Researcher: The target is xanthine dehydrogenase family protein subunit M from an Actinomycetes bacterium: MLLREVAYARPRTLEAAVRLLGEHEDARALAGGQSLTNAMKQRVGSPAVLVDLAELAELRRIDRAADGSLELGAMATYAQIVLSPEVSSTHPILAEVAHQIADVQVRNRGTIGGNVCWNDPTNHFPPLLAALEARMTITGPNGEREVGYDEFFVGVFMTAAGPGELLTKITVPAPGACGSAFASVPIGKDGTCIVNAAACVDGGAPRIAIGCVAGVPERATGMEQALAGGDLSPERVREAARGLGQALDPPSDVHASAEYRRHLAEVLAVRATLQAAGRAA

The starting design is a 94-residue minibinder: RFEDILERFKEKLEEVRKEYAQKGMTPEELEEEAYEAYREAIDKLLKENGDDDDDDDDDDDDDGIIKLTQDQLEFILALRNEIYHFLFKALFNQ

Backbone model:
């Protein structure tokens, strides 16, 4: 396996980074970790230009917007997320999940933007961001645009960020009275998941998303609708989850059968929902 | 020489870690210092051609784009992983 020469650039401004990504058809922003190298081999060849975003400190900011939303720069590291007072004060579930990732994915320690742009079906953040109804800011040559999680995640290793575009920010709505939880069954010590589930509960219909069961995170809309307008007793939550797995078409592989993944999706959706209900203010 | 650059990089990160542990450097300052060490390491890596004539603009250098050998690419990726690992360990005192 031979890598060709790769060009490298270290732009000092976002405008320069976007320009480089647009001017070179096979340019890629330098994400983290060994996954980039492996994906380049799987995608037939390496990119012609790697655009290193390390000098763009603005992409590493974690801020609170005036409306109470949490704004995560796409280059914010898992360590920053875990230790940020801005995150822990209103969205502690983000810190909890980032800590879980950092503990088990030593080689893939990186940034939240790298996690979501890679859109590996086994990742933790996509279903969590779906349950939190996060929005993504994509910056390109014609300016910024904002898309919801349901438009951003397109398919396995595919997002709405197209050629010449860069995810620059993830915005998570203010939590209100929301309780949130995340449950997973991991594969070994790599930190990838067989199935995971995220839930947010605030007195309205719960928001529940399942990961690792498709190319994008899947909202459990049937379960959400069944639980709208009532209490979240364990009995009611389990009944609402009945049949959730049968609506999914997960893969079978060496780690788990599709049937087992369907079972886990129901179990984890219940677990995350009950945990979130216990955390709701 | 990659080993010398890596040694200096780790040495600077250790100095930053000690200062953070001892006197309340903020997490933001810790991050900034770590990325400064990264920038310095990359500067040395890209300057390492052995000609210090620094033909700063004799070539048709296109917008600061620099060709990398495979070893240089792997080294840059390794430095980035070290930053993420360092930030996690230093901020958790692990």
């Amino acid at each position: 396996m031979l890598l060709r020469e790769v060009a490298y650039a270290r732009p000092r401004t976002l405008e320069a980074a976007v320009r480089l990504l647009g001017e070179h058809e096979d340019a890629r922003a330098l994400a983290g970790g060994q996954s980039l190298t492996n994906a380049m081999k799987q995608r037939v060849g390496s990119p012609a230009v790697l655009v290193d975003l390390a000098e763009l400190a603005e992409l590493r900011r974690i801020d609170r917007a005036a409306d109470g939303s949490l704004e995560l720069g796409a280059m914010a590291t898992y360590a920053q997320i875990v230790l940020s007072p801005e995150v822990s004060s209103t969205h502690p579930i983000l810190a909890e999940v980032a800590h879980q990732i950092a503990d088990v994915q030593v080689r893939n320690r990186g940034t939240i933007g790298g996690n979501v742009c890679w859109n590996d079906p086994t990742n933790h953040f996509p279903p969590l961001l779906a349950a939190l109804e996060a929005r993504m800011t994509i910056t390109g040559p014609n300016g910024e645009r904002e898309v919801g999680y349901d438009e951003f995640f397109v398919g396995v290793f595919m997002t709405a960020a197209g050629p010449g575009e860069l995810l620059t920010k993830i915005t998570v709505p203010a939590p209100g009275a929301c309780g949130s939880a995340f449950a997973s069954v991991p594969i070994g010590k790599d930190g990838t998941c067989i199935v995971n589930a995220a839930a947010c509960v605030d007195g309205g219909a719960p928001r529940i998303a399942i990961g690792c069961v498709a190319g994008v995170p899947e909202r459990a809309t049937g379960m959400e609708q069944a639980l709208a307008g009532g209490d979240l007793s364990p009995e009611r939550v389990r009944e609402a989850a009945r049949g959730l797995g049968q609506a999914l078409d997960p893969p079978s592989d060496v780690h788990a059968s599709a049937e087992y993944r369907r079972h886990l999706a129901e179990v984890l959706a219940v677990r995350a929902t009950l945990q979130a209900a216990g955390r709701a203010a | 020489r990659f080993e010398d650059i890596l040694e200096r990089f780790k040495e600077k990160l250790e100095e930053v870690r000690k200062e953070y542990a001892q006197k309340g450097m903020t997490p933001e300052e810790l991050e900034e210092e770590a990325y400064e060490a990264y920038r310095e390491a990359i500067d040395k890596l890209l300057k390492e051609n052995g000609d210090d004539d620094d033909d700063d603009d004799d070539d048709d250098d296109d917008d600061g784009i620099i060709k990398l050998t495979q070893d240089q690419l792997e080294f840059i990726l390794a430095l980035r992983n070290e930053i993420y690992h360092f930030l996690f360990k230093a901020l958790f005192n692990q």

How does it sit?

Modeller: All structures and binding outcomes here are computed predictions, not measurements. The binder's helix 2 runs past target Arg10, Asp52 and Arg60. The following loop pairs its backbone with target Val6 and Tyr8, and helix 3 extends across target Leu30 toward Arg109 and Leu83.

Researcher: What does K67Y+L77E do to the binder?

Modeller: Predicted binding is about the same. In the loop, Tyr67 rests against target Glu5 and Ala7, which lysine only grazed. In helix 3, Glu77 trades packing against target Leu30 for a hydrogen bond to target Thr37.

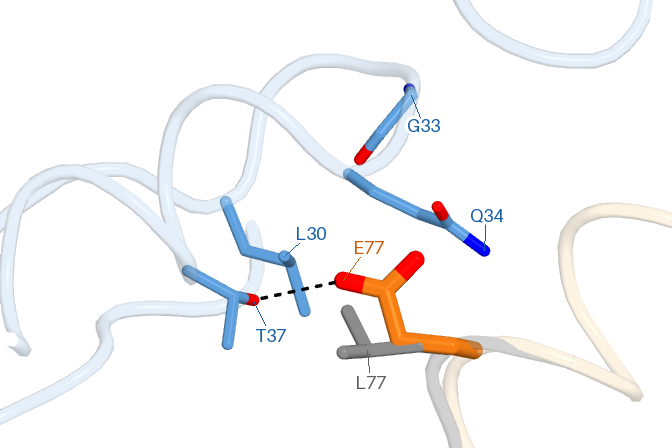
L77E near target Leu30 and Thr37, with the old side chain gray, the new one orange and target residues blue. These views use one predicted model apiece and draw its polar contacts as dashes; only those that persist from model to model count as bonds in the text.

Researcher: And Y35L+R39Y+I42V?

Modeller: Predicted binding is weaker. The original helix 2 residues lay against target Tyr8, Arg10, Ala54, Glu55 and Arg60. This variant cannot be placed reliably, so its contacts offer no explanation.

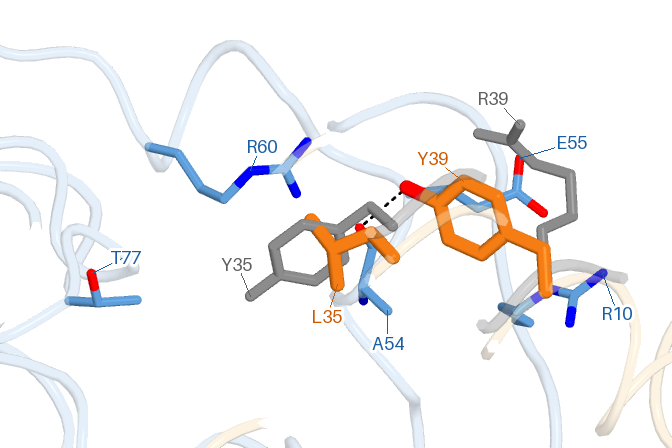
R39Y and Y35L with target Arg10, Ala54, Glu55 and Arg60.

Researcher: What about R39N+D43S+Y84V?

Modeller: Little changes in predicted binding. Asn39 adds hydrogen bonds to target Arg10 and Ala54, while Ser43 replaces a salt bridge to that arginine with a hydrogen bond. The smaller Val84 keeps target Arg109 but loses Thr77, Gly110 and Thr111. Gains and losses may cancel.

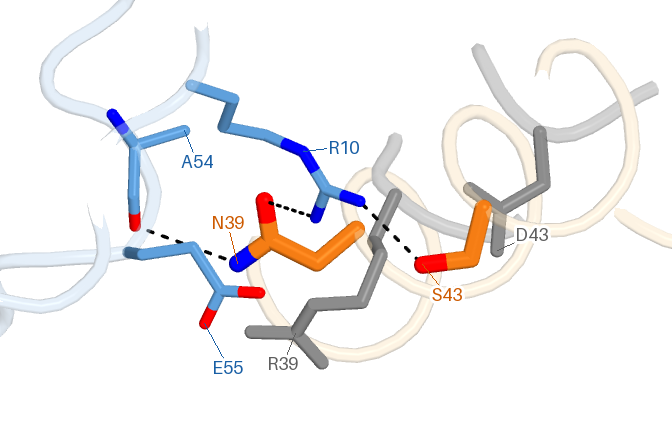
R39N and D43S beside target Arg10, Ala54 and Glu55.

Researcher: How does E31L+Y35D+F88Y fare?

Modeller: It gives weaker predicted binding, with no dependable placement. Leucine cannot keep Glu31's salt bridge to target Arg60, and aspartate lacks the Tyr35 ring that lay against target Ala54 and Arg60, but no mutation can be singled out.

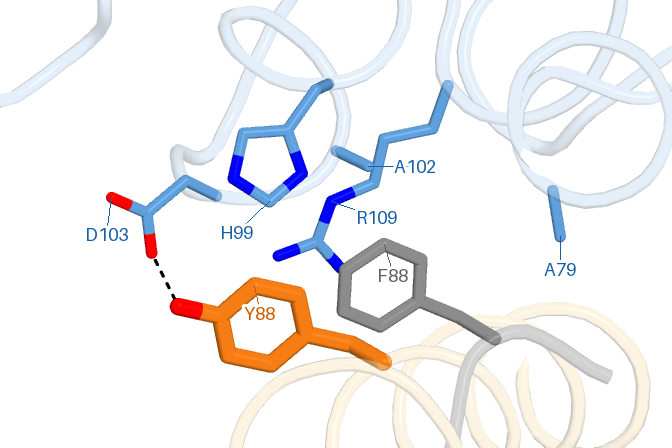
F88Y with target Ala102, Asp103 and Arg109.

Researcher: And L46P+F88Y?

Modeller: Binding is predicted to weaken. Tyr88 gains a hydrogen bond to target Asp103 and exchanges target Arg109 for Val106. Pro46 loses leucine's contact with target Tyr8, and binder Arg39 loses its hydrogen bond to target Arg10. Proline may disturb helix 2.

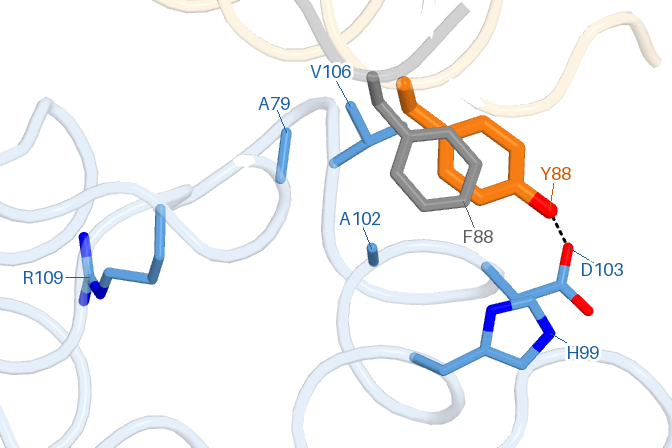
F88Y among target Ala102, Asp103, Val106 and Arg109.

Researcher: What happens with Q70M+F88L?

Modeller: Predicted binding holds level. Met70 leaves target Leu3 for Met40 and pairs its backbone with target Arg4. Leu88 gives up the ring's contacts with target Ala102, Asp103 and Arg109, perhaps offsetting that gain.

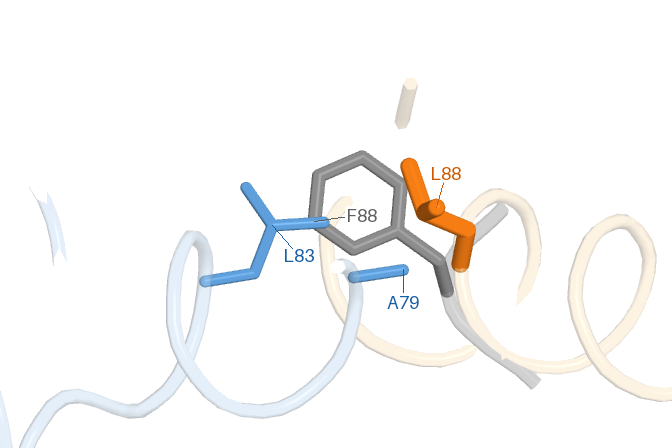
F88L near target Ala79 and Leu83, with the old binder overlaid on the new pose.

Researcher: And D43T+I66L?

Modeller: This pair weakens predicted binding. Leu66 preserves the backbone bond to target Tyr8, but neutral Thr43 only hydrogen-bonds to target Arg10, and binder Glu31 loses its salt bridge. Serine at 43 was tolerated in another combination, so charge loss there is an incomplete explanation.

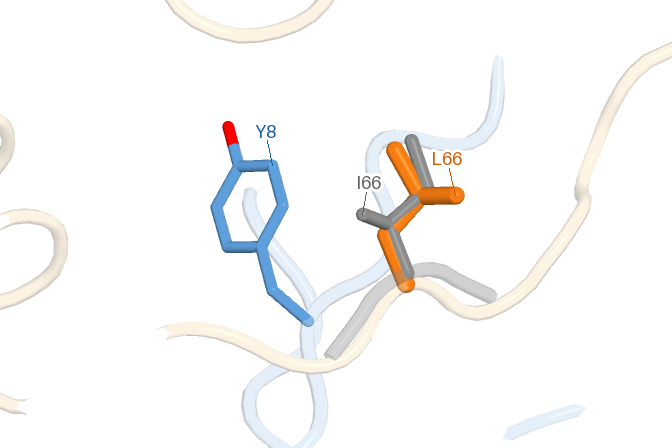
I66L beside target Tyr8.

Researcher: What does I42D+L73M+F88Y give?

Modeller: There is no clear shift in predicted binding. Asp42 adds a hydrogen bond to target Tyr8 and a salt bridge to target Arg10, but brings its negative charge near target Asp52. Met73 extends to target Met40, and the ring at 88 moves to target Asn108.

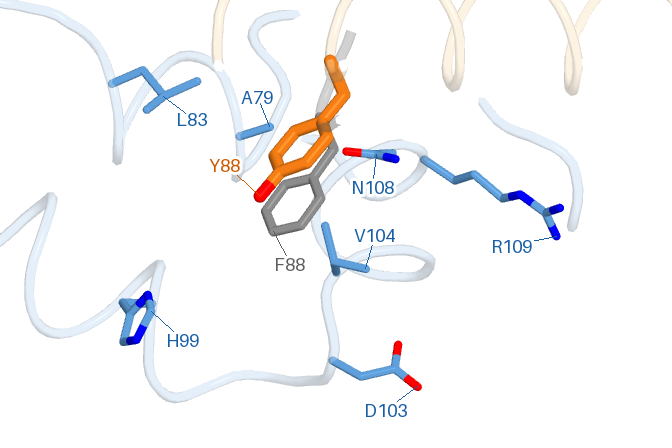
F88Y with target Asp103, Asn108 and Arg109.

Researcher: And D63A+Q70D?

Modeller: Predicted binding stays similar. Ala63 touches target Pro11, shedding both a salt bridge to target Arg19 and likely repulsion from target Glu23, which may balance out. Asp70 loses target Leu3 and only skims Arg4.

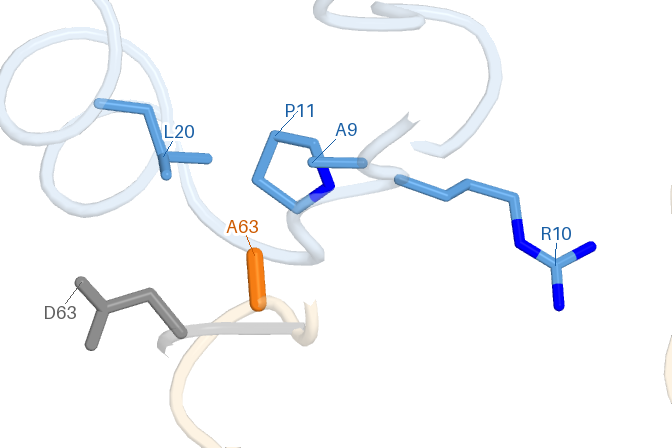
D63A near target Pro11 and Leu20, with the old binder superimposed on the new pose.

Researcher: How about L68N+Q70Y+L91E?

Modeller: The prediction is weaker binding. Tyr70 reaches target Arg4, Val6 and Met40, but Asn68, despite keeping its backbone bond, loses target Tyr8. Glu91 comes away from target Ala79 and Leu83. Polar side chains probably suit these hydrophobic spots poorly.

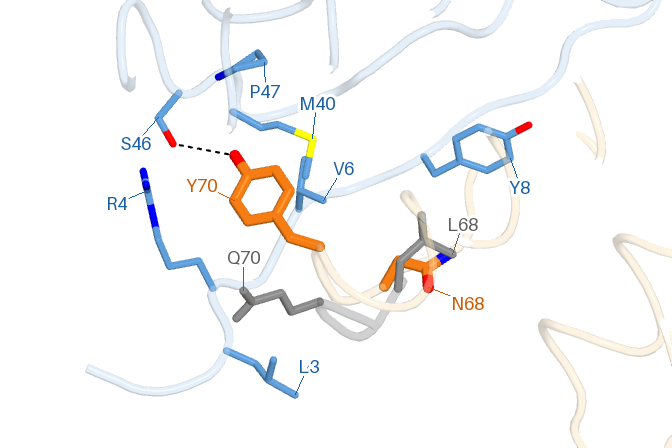
Q70Y and L68N with target Arg4, Val6, Tyr8 and Met40.

Researcher: And D43N+I65V+R80L?

Modeller: Predicted binding is essentially unchanged, so the starting sequence remains the working design. Asn43 hydrogen-bonds to target Arg10, Val65 retains only target Ala7, and Leu80 stays against target Leu30. The salt bridges to target Arg10 and Asp52 both disappear, suggesting neither is indispensable.

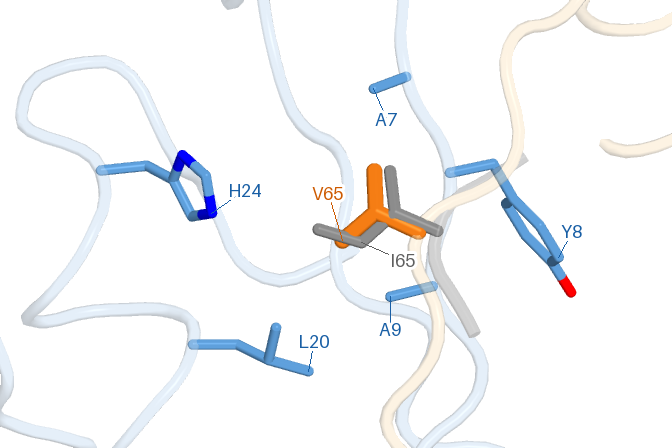
I65V near target Ala7, Leu20 and His24.

Researcher: What does E31V do alone?

Modeller: Predicted binding is stronger, and this becomes the working design. In helix 2, Val31 keeps the contact with target Gln80 while giving up the salt bridge to target Arg60. A compact nonpolar group may be easier to bury here than a charge, though the contacts alone don't explain the gain.

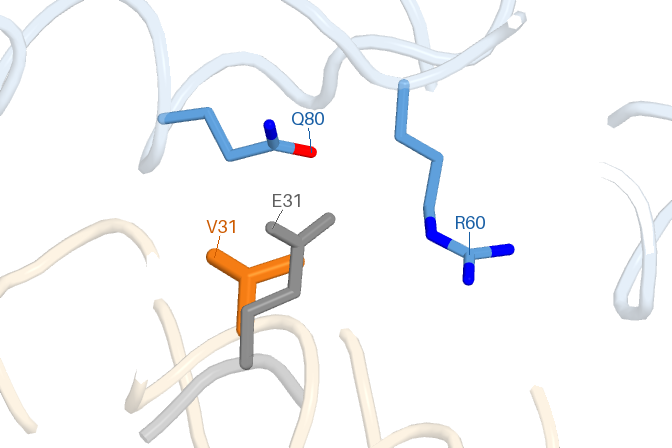
E31V with target Arg60 and Gln80.

Researcher: On that background, what about I65L+F88Y?

Modeller: Together they strengthen predicted binding, and both are carried forward. Leu65 keeps target Ala7 but leaves Leu20 and His24, while Tyr88 keeps only target Ala102. These reduced contacts don't reveal why the pair helps or which mutation matters.

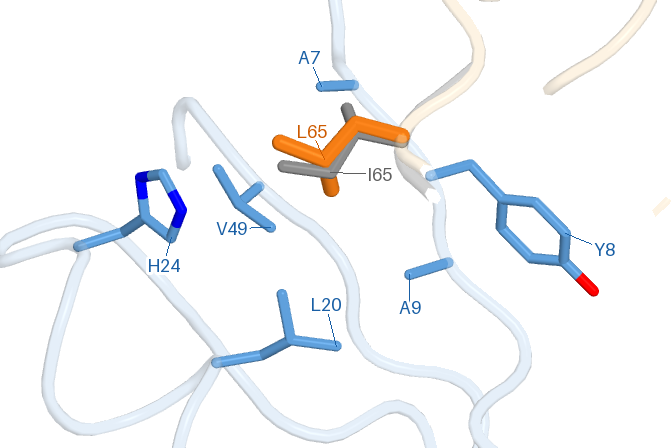
I65L among target Ala7, Leu20 and His24.

Researcher: And R80K?

Modeller: It leaves predicted binding much as it was and isn't adopted. Lysine preserves the salt bridge to target Asp52 and leans on target Leu30, whose backbone arginine hydrogen-bonded. Either positive side chain seems to serve.

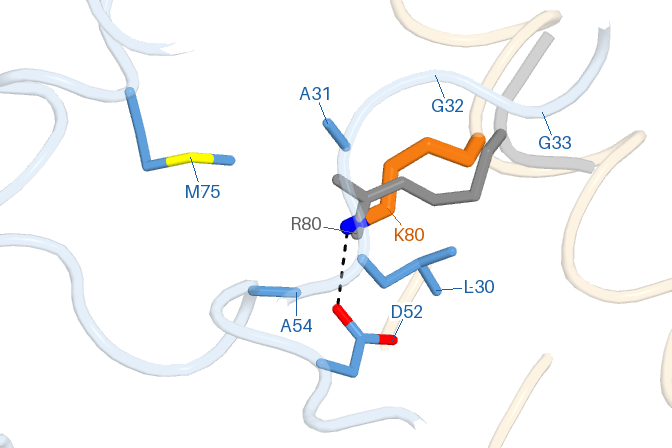
R80K with target Leu30 and Asp52.

Researcher: What comes of V31F+Q70I+Y88F?

Modeller: Predicted binding is far weaker. The bulkier Phe31 meets target Arg60 instead of Gln80, and Ile70 settles against target Met40 and Lys41. Phe88 has no lasting contact, and binder Tyr84 loses a hydrogen bond to the backbone of target Ala31. Bulk at 31 might shift the fit, but the effects aren't separable.

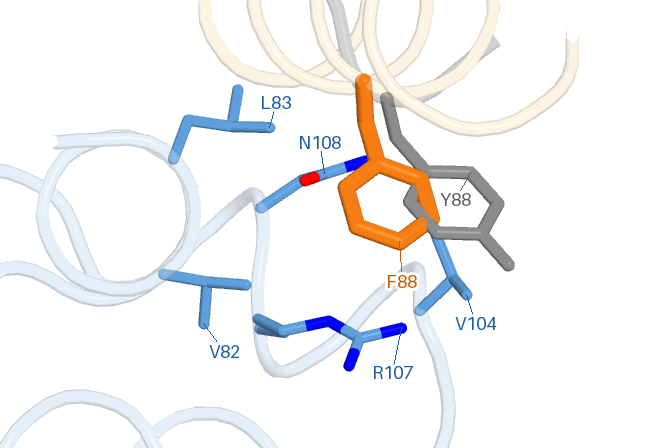
Y88F near target Val82, Leu83 and Asn108, with the old binder overlaid on the new pose.

Researcher: And E28R+R80K+H85D?

Modeller: This variant has stronger predicted binding and becomes the working design. Glu28 paired with target Arg61. Arg28 sits near that like charge, but forms salt bridges to target Asp63 and Glu86 and a hydrogen bond to the backbone of target Ile62. Asp85 pairs with target Arg109, where histidine had no stable partner, and Lys80 keeps target Asp52. Since R80K alone was neutral, the new charge pairs are the likelier cause.

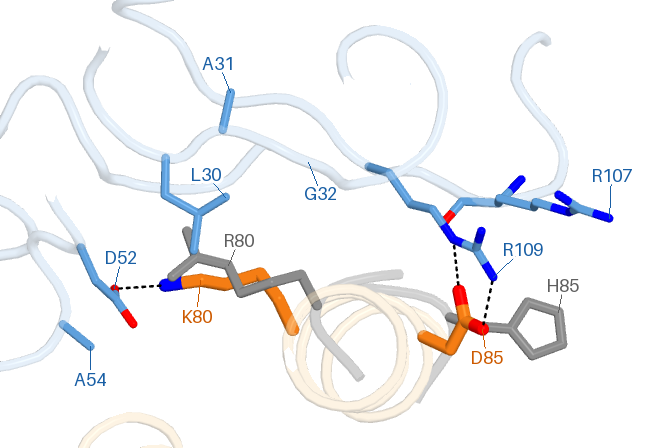
R80K and H85D with target Leu30, Asp52 and Arg109.

Researcher: What about E32D+L91M?

Modeller: Predicted binding hardly moves, so neither is kept. Asp32 retains the salt bridge to target Arg60 and adds one to Arg61. Met91 spreads beyond target Val82 and Leu83 to Ala79, His99 and Ala102. Possibly offsetting this, binder Arg28 loses target Glu86, and binder Asn81 loses its hydrogen bond to target Gly33.

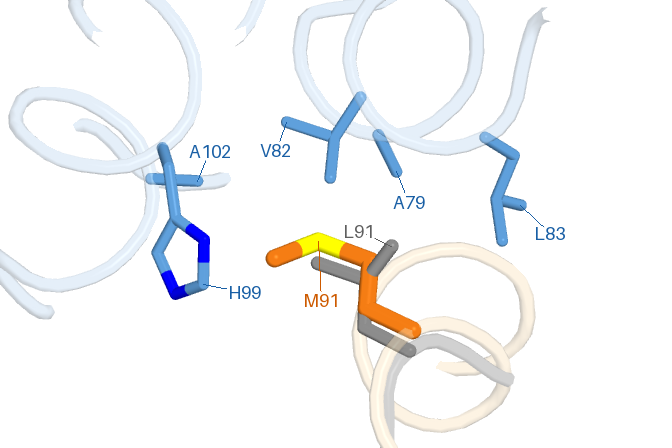
L91M among target Ala79, Val82, Leu83, His99 and Ala102.

Researcher: Which design is best overall?

Modeller: The one carrying E28R+E31V+I65L+R80K+H85D+F88Y. Its predicted binding is far stronger than the starting design's, and its interface is confidently modelled. Its sequence is: RFEDILERFKEKLEEVRKEYAQKGMTPRELVEEAYEAYREAIDKLLKENGDDDDDDDDDDDDDGLIKLTQDQLEFILALKNEIYDFLYKALFNQ

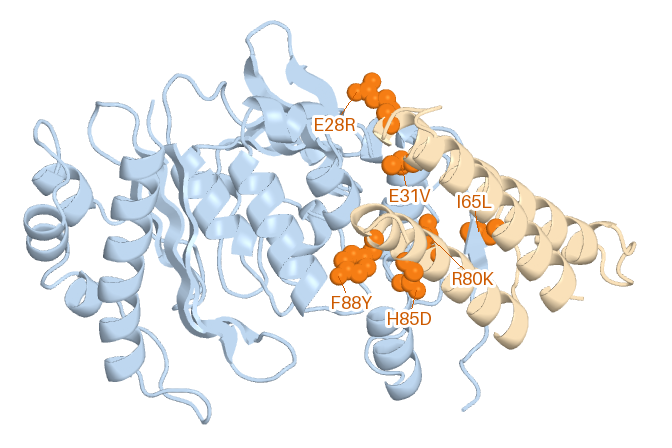
The whole final complex, with the target pale blue, the binder pale orange and side chains that differ from the start as orange spheres.

Researcher: What does this target want from a binder?

Modeller: The predictions favor a loop whose residues 66 and 68 pair backbones with target Tyr8 and Val6, flanked by helices bearing aromatic rings: Tyr35 against target Ala54 and Arg60, Tyr38 at target Asp52, and Tyr84 along target Arg109 to Thr111. Hydrophobic side chains suit binder 68 and 91, and a small nonpolar one suits 31, the only gain traced to a single mutation.

They also favor complementary charges: positive at 28 for target Asp63 and Glu86, with negative at 85 for target Arg109. Binder Leu65 and Tyr88 help as a pair, while the salt bridges from binder 43 and 80 appear replaceable.

The changes to avoid, all inferred from combined mutations, are proline within helix 2, loss of the ring at 35, a bulky ring at 31, and polar replacements at 68 and 91.